# Side-chain replacements in a minibinder against the N-acetyltransferase YjaB

The starting design is a helical minibinder of 94 residues, modelled against the N-acetyltransferase YjaB. All structures and changes in binding described here are computational predictions, and none was measured in the laboratory.

Target sequence: MTVVLRAATAGDGAAVAEVYLRSYDTALPDVRRPHTDDEVREYIRHVVIPRGTTWVARAAGSVVGMMVLDGERLGQLYLDPAWRGRGIGDRFVALAKERSPDGLTLWTFQVNAPARRFYERHGFTPTQWTDGDNEEGEPDVRYDWRP

Starting design: MEEFREEVRRRLEIQRRFLSPEDFEEAKEIGREYVRRMGVEEVAELALRGELRLIKDVFDEMLERHGLTDTSEVQNTVYVTMLELAVEYLLERR

In silico complex, binder last:
């Protein structure tokens, strides 16, 4: 099955929102979501997508992954749970490094061990920790990558 | 342009719900400061070309001074505030 990465378009908003929601709920069942599903759908459609920084992974006629990359900031990276373990995340990180060859930064929750292992495998190093002063009330950690 | 102004206002109203009131107002202040420092004409020209970005060193300095963490919600609020100022500038010139 061929997976294609491309820049998101306005028409991708609904599909991107569903990938985000499914991925979040599967990966982070114990981290509170402070917003309803519909608020998240509205946010992605009207705020995230129009900013022009979103990439999608498509397979079998569907959006199966999304990444938000703004300069050096990797703001979001989510995969449909059914499509994990197929190297799509690796391809997103390769794209991010290609687009920002001087470095990348990101934040993830400290409890998200799978994500932390994934980024560490890709050469990211943890650089800053917080005690959860965020909407979710969940401690996060900053990771940096430098070539 | 009027239609885009309404879209920018909509985006800000959505952003308001994704930050605390305090963080939302502080992120907007960063956007205003960014525009003052860069110049609204330059910001507007970049916005028209789809090339407006948050420059890492400038943005990081402002985050630190304003006591905010570099989250997607803060970035989006700063960015949309810059768009609002650019749109108002362009409408006033006409």
């Amino acid at each position: 099955m061929t997976v294609v990465l491309r820049a998101a378009t306005a028409g991708d908003g609904a599909a991107v929102a569903e990938v985000y929601l499914r991925s979040y709920d599967t990966a982070l069942p114990d981290v509170r979501r402070p917003h309803t599903d519909d608020e998240v759908r509205e946010y992605i459609r009207h705020v995230v997508i129009p900013r022009g920084t979103t990439w999608v992974a498509r397979a079998a006629g569907s959006v199966v992954g999304m990444m938000v990359l703004d300069g050096e900031r990797l703001g979001q990276l989510y995969l449909d749970p059914a499509w994990r373990g197929r190297g799509i995340g690796d391809r997103f990180v390769a794209l991010a490094k290609e687009r920002s060859p001087d470095g990348l930064t990101l934040w993830t929750f400290q409890v998200n061990a799978p994500a932390r292992r994934f980024y560490e495998r890709h050469g990211f190093t943890p650089t800053q920790w917080t005690d959860g002063d965020n909407e979710e009330g969940e401690p996060d950690v900053r990771y940096d990558w430098r070539p | 342009m009027e239609e885009f102004r309404e879209e920018v206002r909509r985006r800000l109203e959505i952003q308001r719900r994704f930050l605390s009131p305090e963080d939302f107002e502080e992120a907007k202040e960063i956007g205003r400061e960014y525009v003052r420092r860069m110049g609204v004409e330059e910001v507007a020209e970049l916005a028209l070309r789809g090339e407006l970005r948050l420059i890492k060193d400038v943005f990081d300095e402002m985050l630190e001074r304003h006591g905010l963490t570099d989250t997607s919600e803060v970035q989006n609020t700063v960015y949309v505030t810059m768009l609002e100022l650019a749109v108002e500038y362009l409408l006033e010139r006409r």

The binder's first helix lays Ile14, Gln15 and Phe18 against a helical stretch of the target that includes Tyr43, His46 and Val47, while binder Arg17 pairs with target Glu42. From the fifth helix, Asn76 reaches target Tyr43 and Arg51. The fourth helix and the following loop face a more highly charged surface, around target Asp70, Glu72 and Arg73.

## 1. Asparagine 76 to tyrosine

Replacing asparagine 76 with tyrosine gives a large predicted loss relative to the starting design. The asparagine hydrogen-bonds to target Tyr43 and Arg51 and rests against Val47, whereas the mutant cannot be placed reliably on the target. An aromatic ring is probably too bulky for a site where a compact amide bridges polar groups.

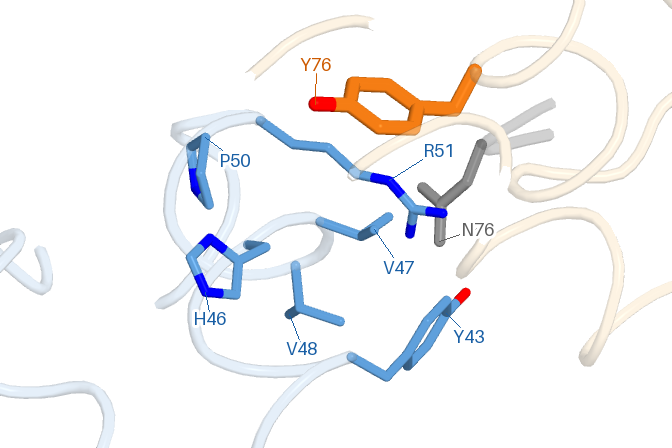
Asparagine 76 to tyrosine, with the old side chain in gray, the new one in orange and target residues, including Tyr43, Val47 and Arg51, in blue. Dashes in these pictures mark polar contacts in a single prediction; the text goes by what most predictions agree on, which may be fewer bonds.

## 2. Aspartate 70 to glutamine

Changing binder aspartate 70 to glutamine is predicted to impair binding. This loop residue forms a salt bridge with target Arg73 and a backbone hydrogen bond with target Trp107. The mutant has no dependable bound model, but losing the negative charge that pairs with the arginine is a plausible cause.

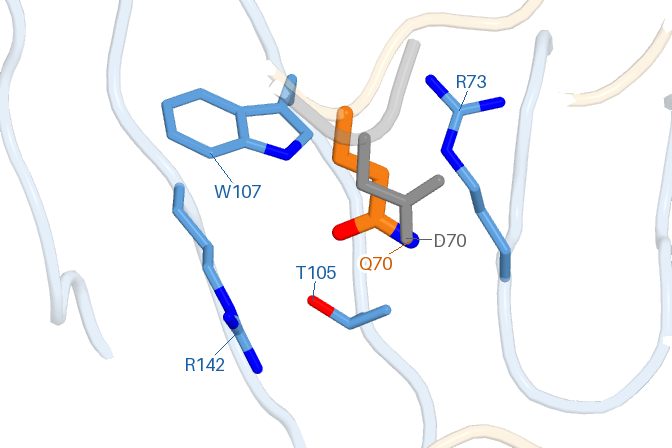
Aspartate 70 to glutamine, shown with target Arg73, Trp107 and Arg142.

## 3. Glutamine 75 to aspartate

With glutamine 75 changed to aspartate, the mutant ranks about level with the starting design, which is retained. The glutamine, in the fifth helix, lies against target Arg73. Aspartate adds salt bridges to target Arg51 and Arg73, but it also approaches the negative target Asp70, and binder Arg10 loses its hydrogen bond to target His46. These effects may cancel.

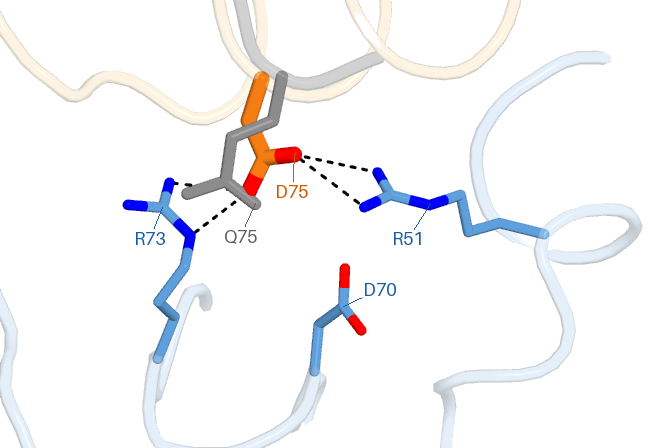
Glutamine 75 to aspartate, shown with target Arg51, Asp70 and Arg73.

## 4. Glutamate 73 to tyrosine

Replacing glutamate 73 with tyrosine leaves predicted binding essentially unchanged. The glutamate, also in the fifth helix, sits near the like charge of target Glu135. Tyrosine instead hydrogen-bonds to that residue and lies against both it and target Tyr43. The contacts do not explain why this brings no benefit, and the replacement is not kept.

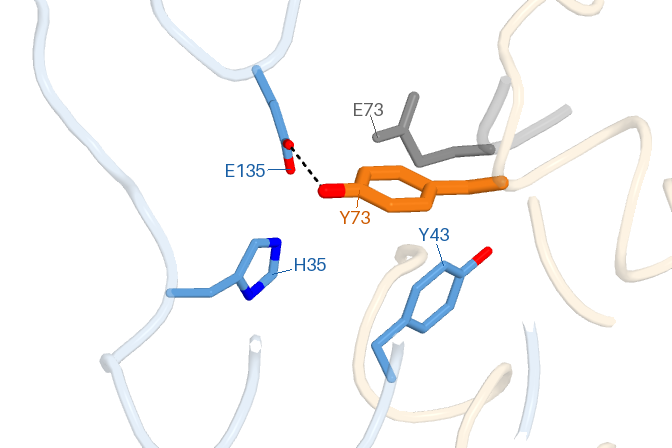
Glutamate 73 to tyrosine, shown with target His35, Tyr43 and Glu135.

## 5. Glutamine 75 to arginine

Changing glutamine 75 to arginine yields a predicted gain, and this mutant becomes the best design so far. Arginine preserves the contact with target Arg73 and adds salt bridges to target Asp70 and Glu72, as well as a hydrogen bond to the Asp70 backbone. Reaching these acidic residues apparently outweighs both the nearby positive charge of Arg73 and the loss of its salt bridge to the binder's own Asp70.

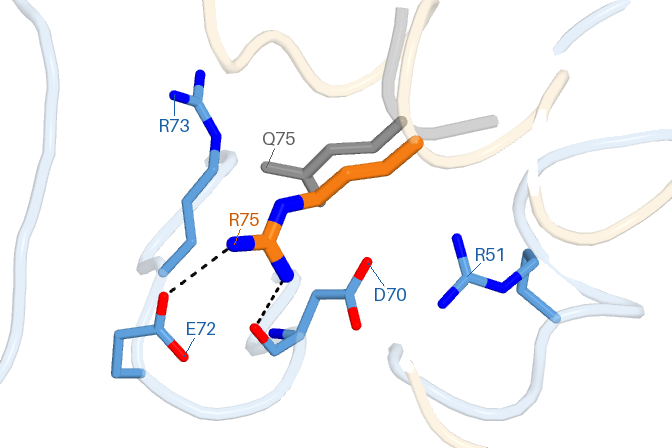
Glutamine 75 to arginine, shown with target Arg51, Asp70, Glu72 and Arg73.

## 6. Glutamate 73 to alanine

In the design carrying Arg75, replacing glutamate 73 with alanine is predicted to impair binding severely. The glutamate only grazes target Tyr43, yet the mutant has no well-defined position on the target. So slight a contact does not account for the size of the loss.

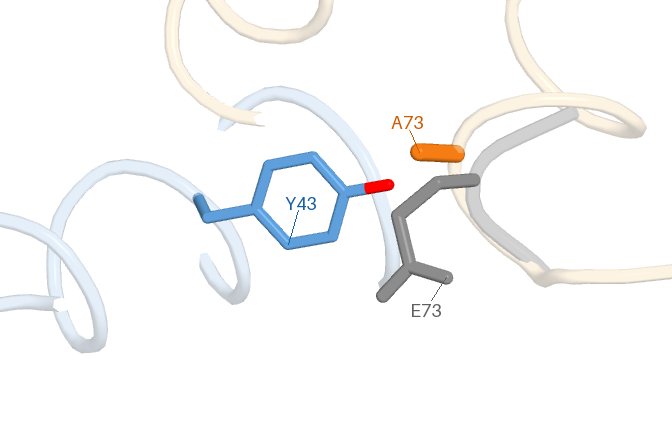
Glutamate 73 to alanine, superimposed on the earlier design's pose beside target Tyr43.

## 7. Glutamate 73 to valine

The mutant with glutamate 73 changed to valine ranks far worse than the best design so far. No convincing complex is obtained to show what becomes of the marginal contact with target Tyr43. Valine branches at its beta carbon and suits helices poorly, but that cannot be the whole explanation, since helix-favoring alanine also ranks far worse.

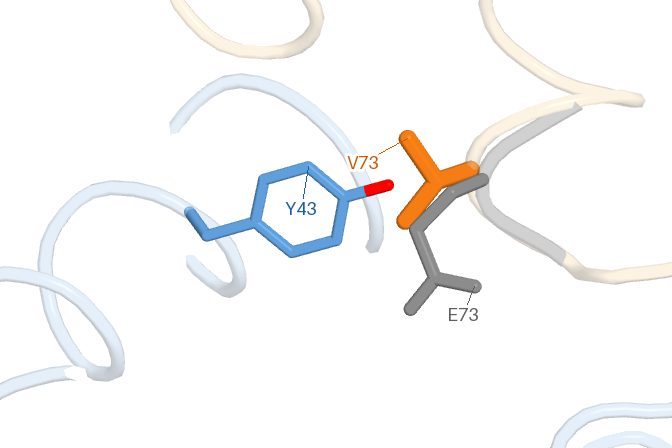
Glutamate 73 to valine, superimposed on the earlier design's pose beside target Tyr43.

## 8. Serine 72 to threonine

Replacing serine 72 with threonine is expected to make a much weaker binder. The serine, early in the fifth helix, brushes target Tyr43, Arg73, Gly75 and Gln76, while the mutant's placement is uncertain. Threonine keeps the hydroxyl and adds only a methyl group, which suggests little tolerance for extra bulk close to the backbone.

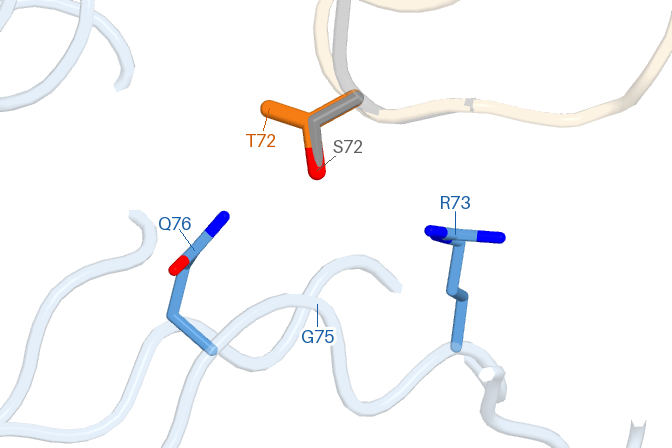
Serine 72 to threonine, overlaid on the earlier design's pose with target Arg73, Gly75 and Gln76.

## 9. Arginine 36 to glutamate

Changing arginine 36 to glutamate has no appreciable effect on the ranking, and the arginine stays. The position lies in the binder's second helix, where neither side chain makes lasting contact with the target. This is presumably why even a reversal of charge is tolerated.

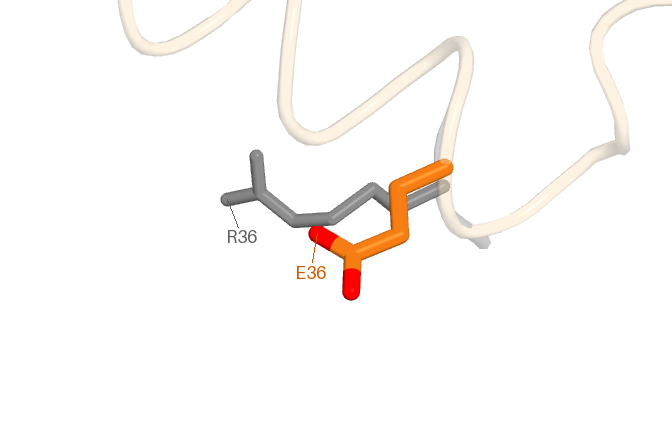
Arginine 36 to glutamate, with no target residue near enough to be drawn.

## 10. Glutamine 15 to leucine

Replacing glutamine 15 with leucine is predicted to improve binding greatly, and Leu15 joins Arg75 in the best design so far. The glutamine, in the first helix, touches target Tyr43 and hydrogen-bonds to it. Leucine gives up that bond and settles against target Val47, which binder Arg11 now contacts as well. The likely reason is that this patch is largely nonpolar: burying an amide requires stripping away its water, a cost that a hydrogen bond may not repay, whereas burying a hydrocarbon is favorable.

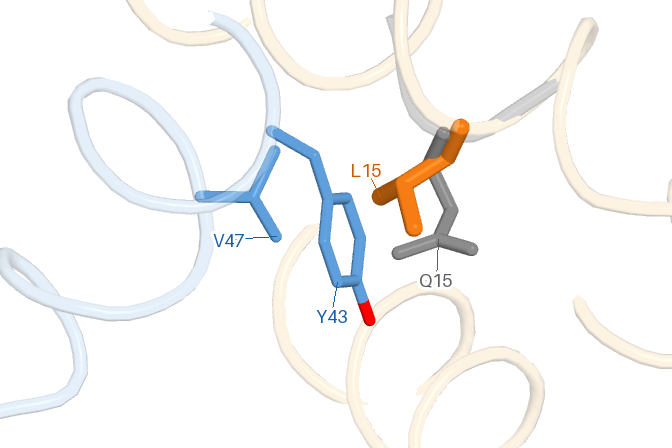
Glutamine 15 to leucine, shown with target Tyr43 and Val47.

## 11. Isoleucine 14 to asparagine

Changing isoleucine 14 to asparagine brings a large predicted loss. The isoleucine projects from the first helix and nestles among target Glu42, Tyr43, His46 and Val47. With asparagine, no reliable binding arrangement emerges, probably because the smaller, polar side chain cannot supply the same hydrophobic packing.

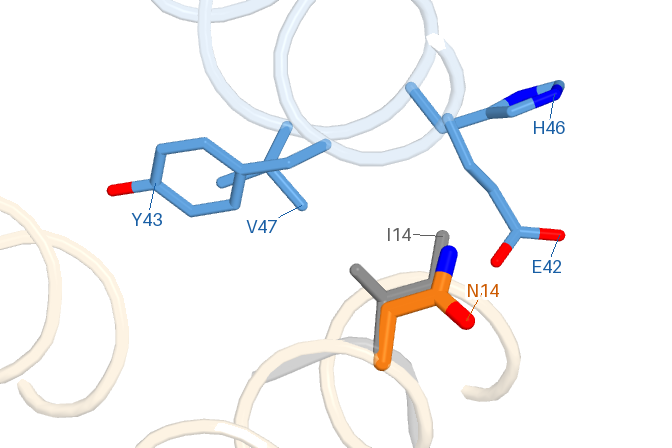
Isoleucine 14 to asparagine, overlaid on the earlier design's pose with target Glu42, Tyr43, His46 and Val47.

## 12. Arginine 75 to glutamate

With arginine 75 changed to glutamate, the mutant ranks far worse. Glutamate forms a salt bridge with target Arg73, but it forfeits those with target Asp70 and Glu72 and puts a negative charge beside Asp70. New contacts from binder Leu15 and Ser72 to target Tyr43 do not compensate. Since aspartate earlier offered no advantage over glutamine, this position seems better used to engage the target's acidic residues than its arginines.

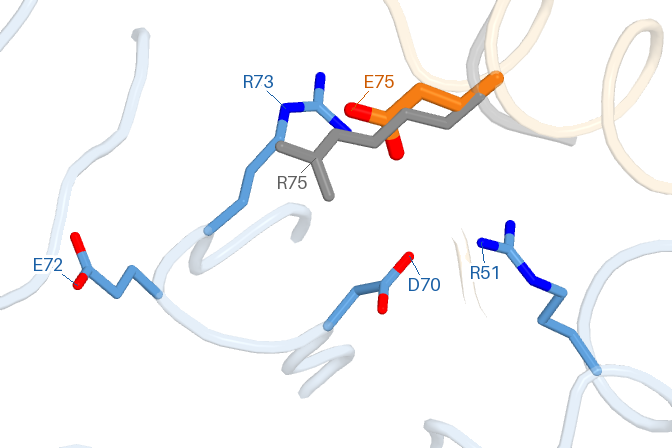
Arginine 75 to glutamate, shown with target Arg51, Asp70, Glu72 and Arg73.

## 13. Serine 72 to proline

Replacing serine 72 with proline is predicted to impair binding markedly. Where serine makes only glancing contacts, proline presses against target Gly75. Binder Thr69 gains a contact with target Trp107, but Ile14 and Arg17 in the first helix lose theirs with target Glu42. The rigid ring may shift how the binder sits, with consequences across the interface.

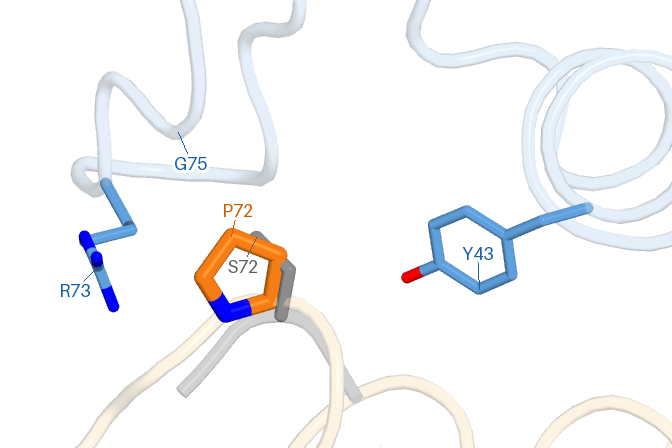
Serine 72 to proline, shown with target Tyr43, Arg73 and Gly75.

## 14. Glutamate 73 to alanine

In the design carrying Leu15 and Arg75, replacing glutamate 73 with alanine is expected to give a stronger binder, and the replacement is kept. The glutamate's faint contact with target Tyr43 gives way to a backbone hydrogen bond. Binder Ser72 also gains a backbone hydrogen bond to that tyrosine and Leu15 now lies against it, although binder Arg11 leaves target Val47.

The same replacement causes a large predicted loss in mutant 6, which differs only in having Gln15. One interpretation is that, once glutamine no longer bonds to target Tyr43, a small residue at position 73 lets the fifth helix engage it instead. The effect of a replacement can thus reverse when another interface residue changes.

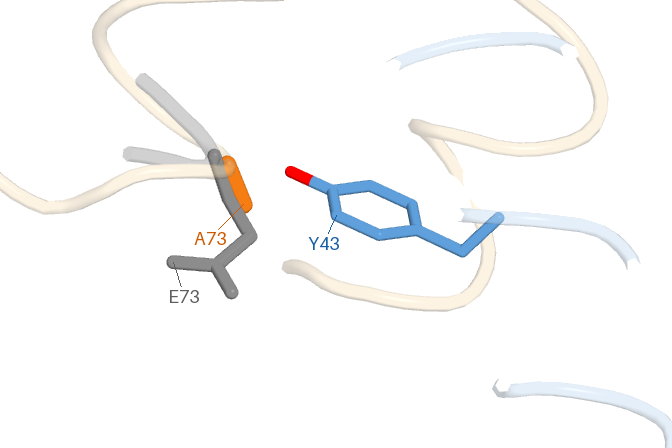
Glutamate 73 to alanine, shown with target Tyr43.

## 15. Phenylalanine 18 to leucine

Changing phenylalanine 18 to leucine produces a large predicted loss. The phenyl ring extends from the first helix across target His35, Glu39 and Tyr43, and without it the binder cannot be positioned with confidence. Leucine is hydrophobic too, so the site probably depends on the reach and flat face of the ring.

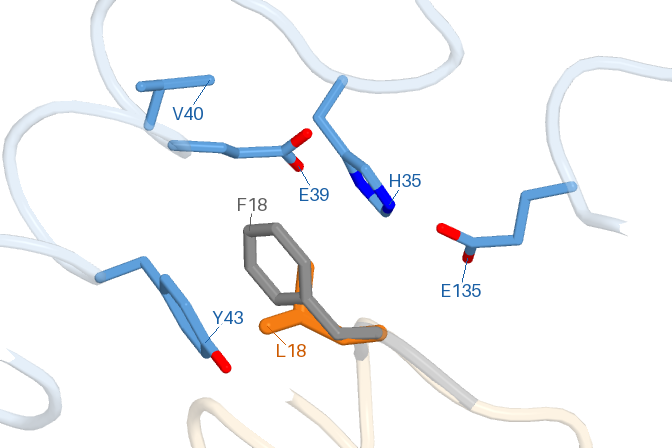
Phenylalanine 18 to leucine, superimposed on the earlier design's pose with target residues including His35, Glu39 and Tyr43.

## 16. Serine 72 to valine

The mutant with serine 72 changed to valine ranks far worse than the best design so far. Serine now makes backbone and side-chain hydrogen bonds with target Tyr43, which valine exchanges for packing against target Gly75 and Gln76. Despite some new packing elsewhere, Tyr43 also loses its contact with binder Leu15 and its hydrogen bond to binder Asn76. Together with threonine and proline, valine points to a need for small size here.

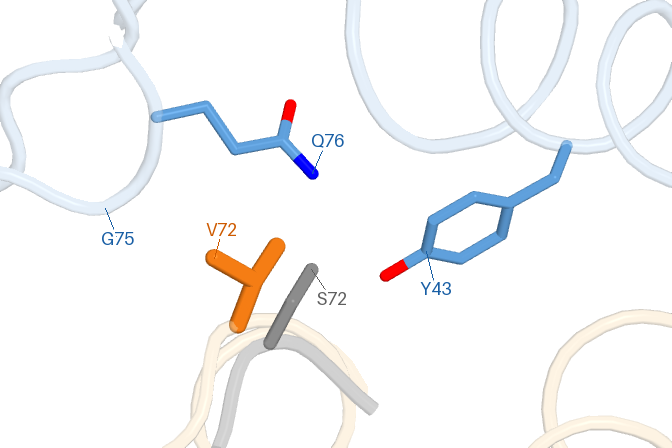
Serine 72 to valine, shown with target Tyr43, Gly75 and Gln76.

## The final design and the preferences of the target

The best design overall is mutant 14, which combines glutamine 15 to leucine, glutamate 73 to alanine and glutamine 75 to arginine. It ranks far better than the starting design, and its interface is predicted with confidence.

Final design: MEEFREEVRRRLEILRRFLSPEDFEEAKEIGREYVRRMGVEEVAELALRGELRLIKDVFDEMLERHGLTDTSAVRNTVYVTMLELAVEYLLERR

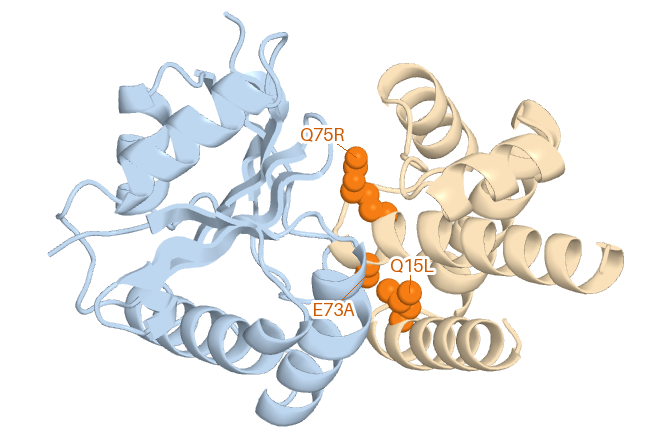
The whole final complex, with the target in pale blue, the binder in pale orange and the side chains that differ from the start as orange spheres.

The predictions favor a binder that surrounds target Tyr43 with nonpolar side chains from one helix and hydrogen-bonding groups from another. In the first helix, this means hydrophobic Ile14 and Leu15, which also cover target Val47, and an aromatic ring at position 18. In the fifth, it means a small serine at 72, the compact amide of Asn76 and, provided Leu15 is present, alanine at 73. At the charged surface, the predictions favor arginine at binder position 75, facing target Asp70, and aspartate at binder position 70, facing target Arg73.

They disfavor polar amides at binder positions 14 and 15, leucine in place of the ring at 18, branched residues or proline at 72, a bulky ring at 76, and removal of the charge at 70 or its reversal at 75.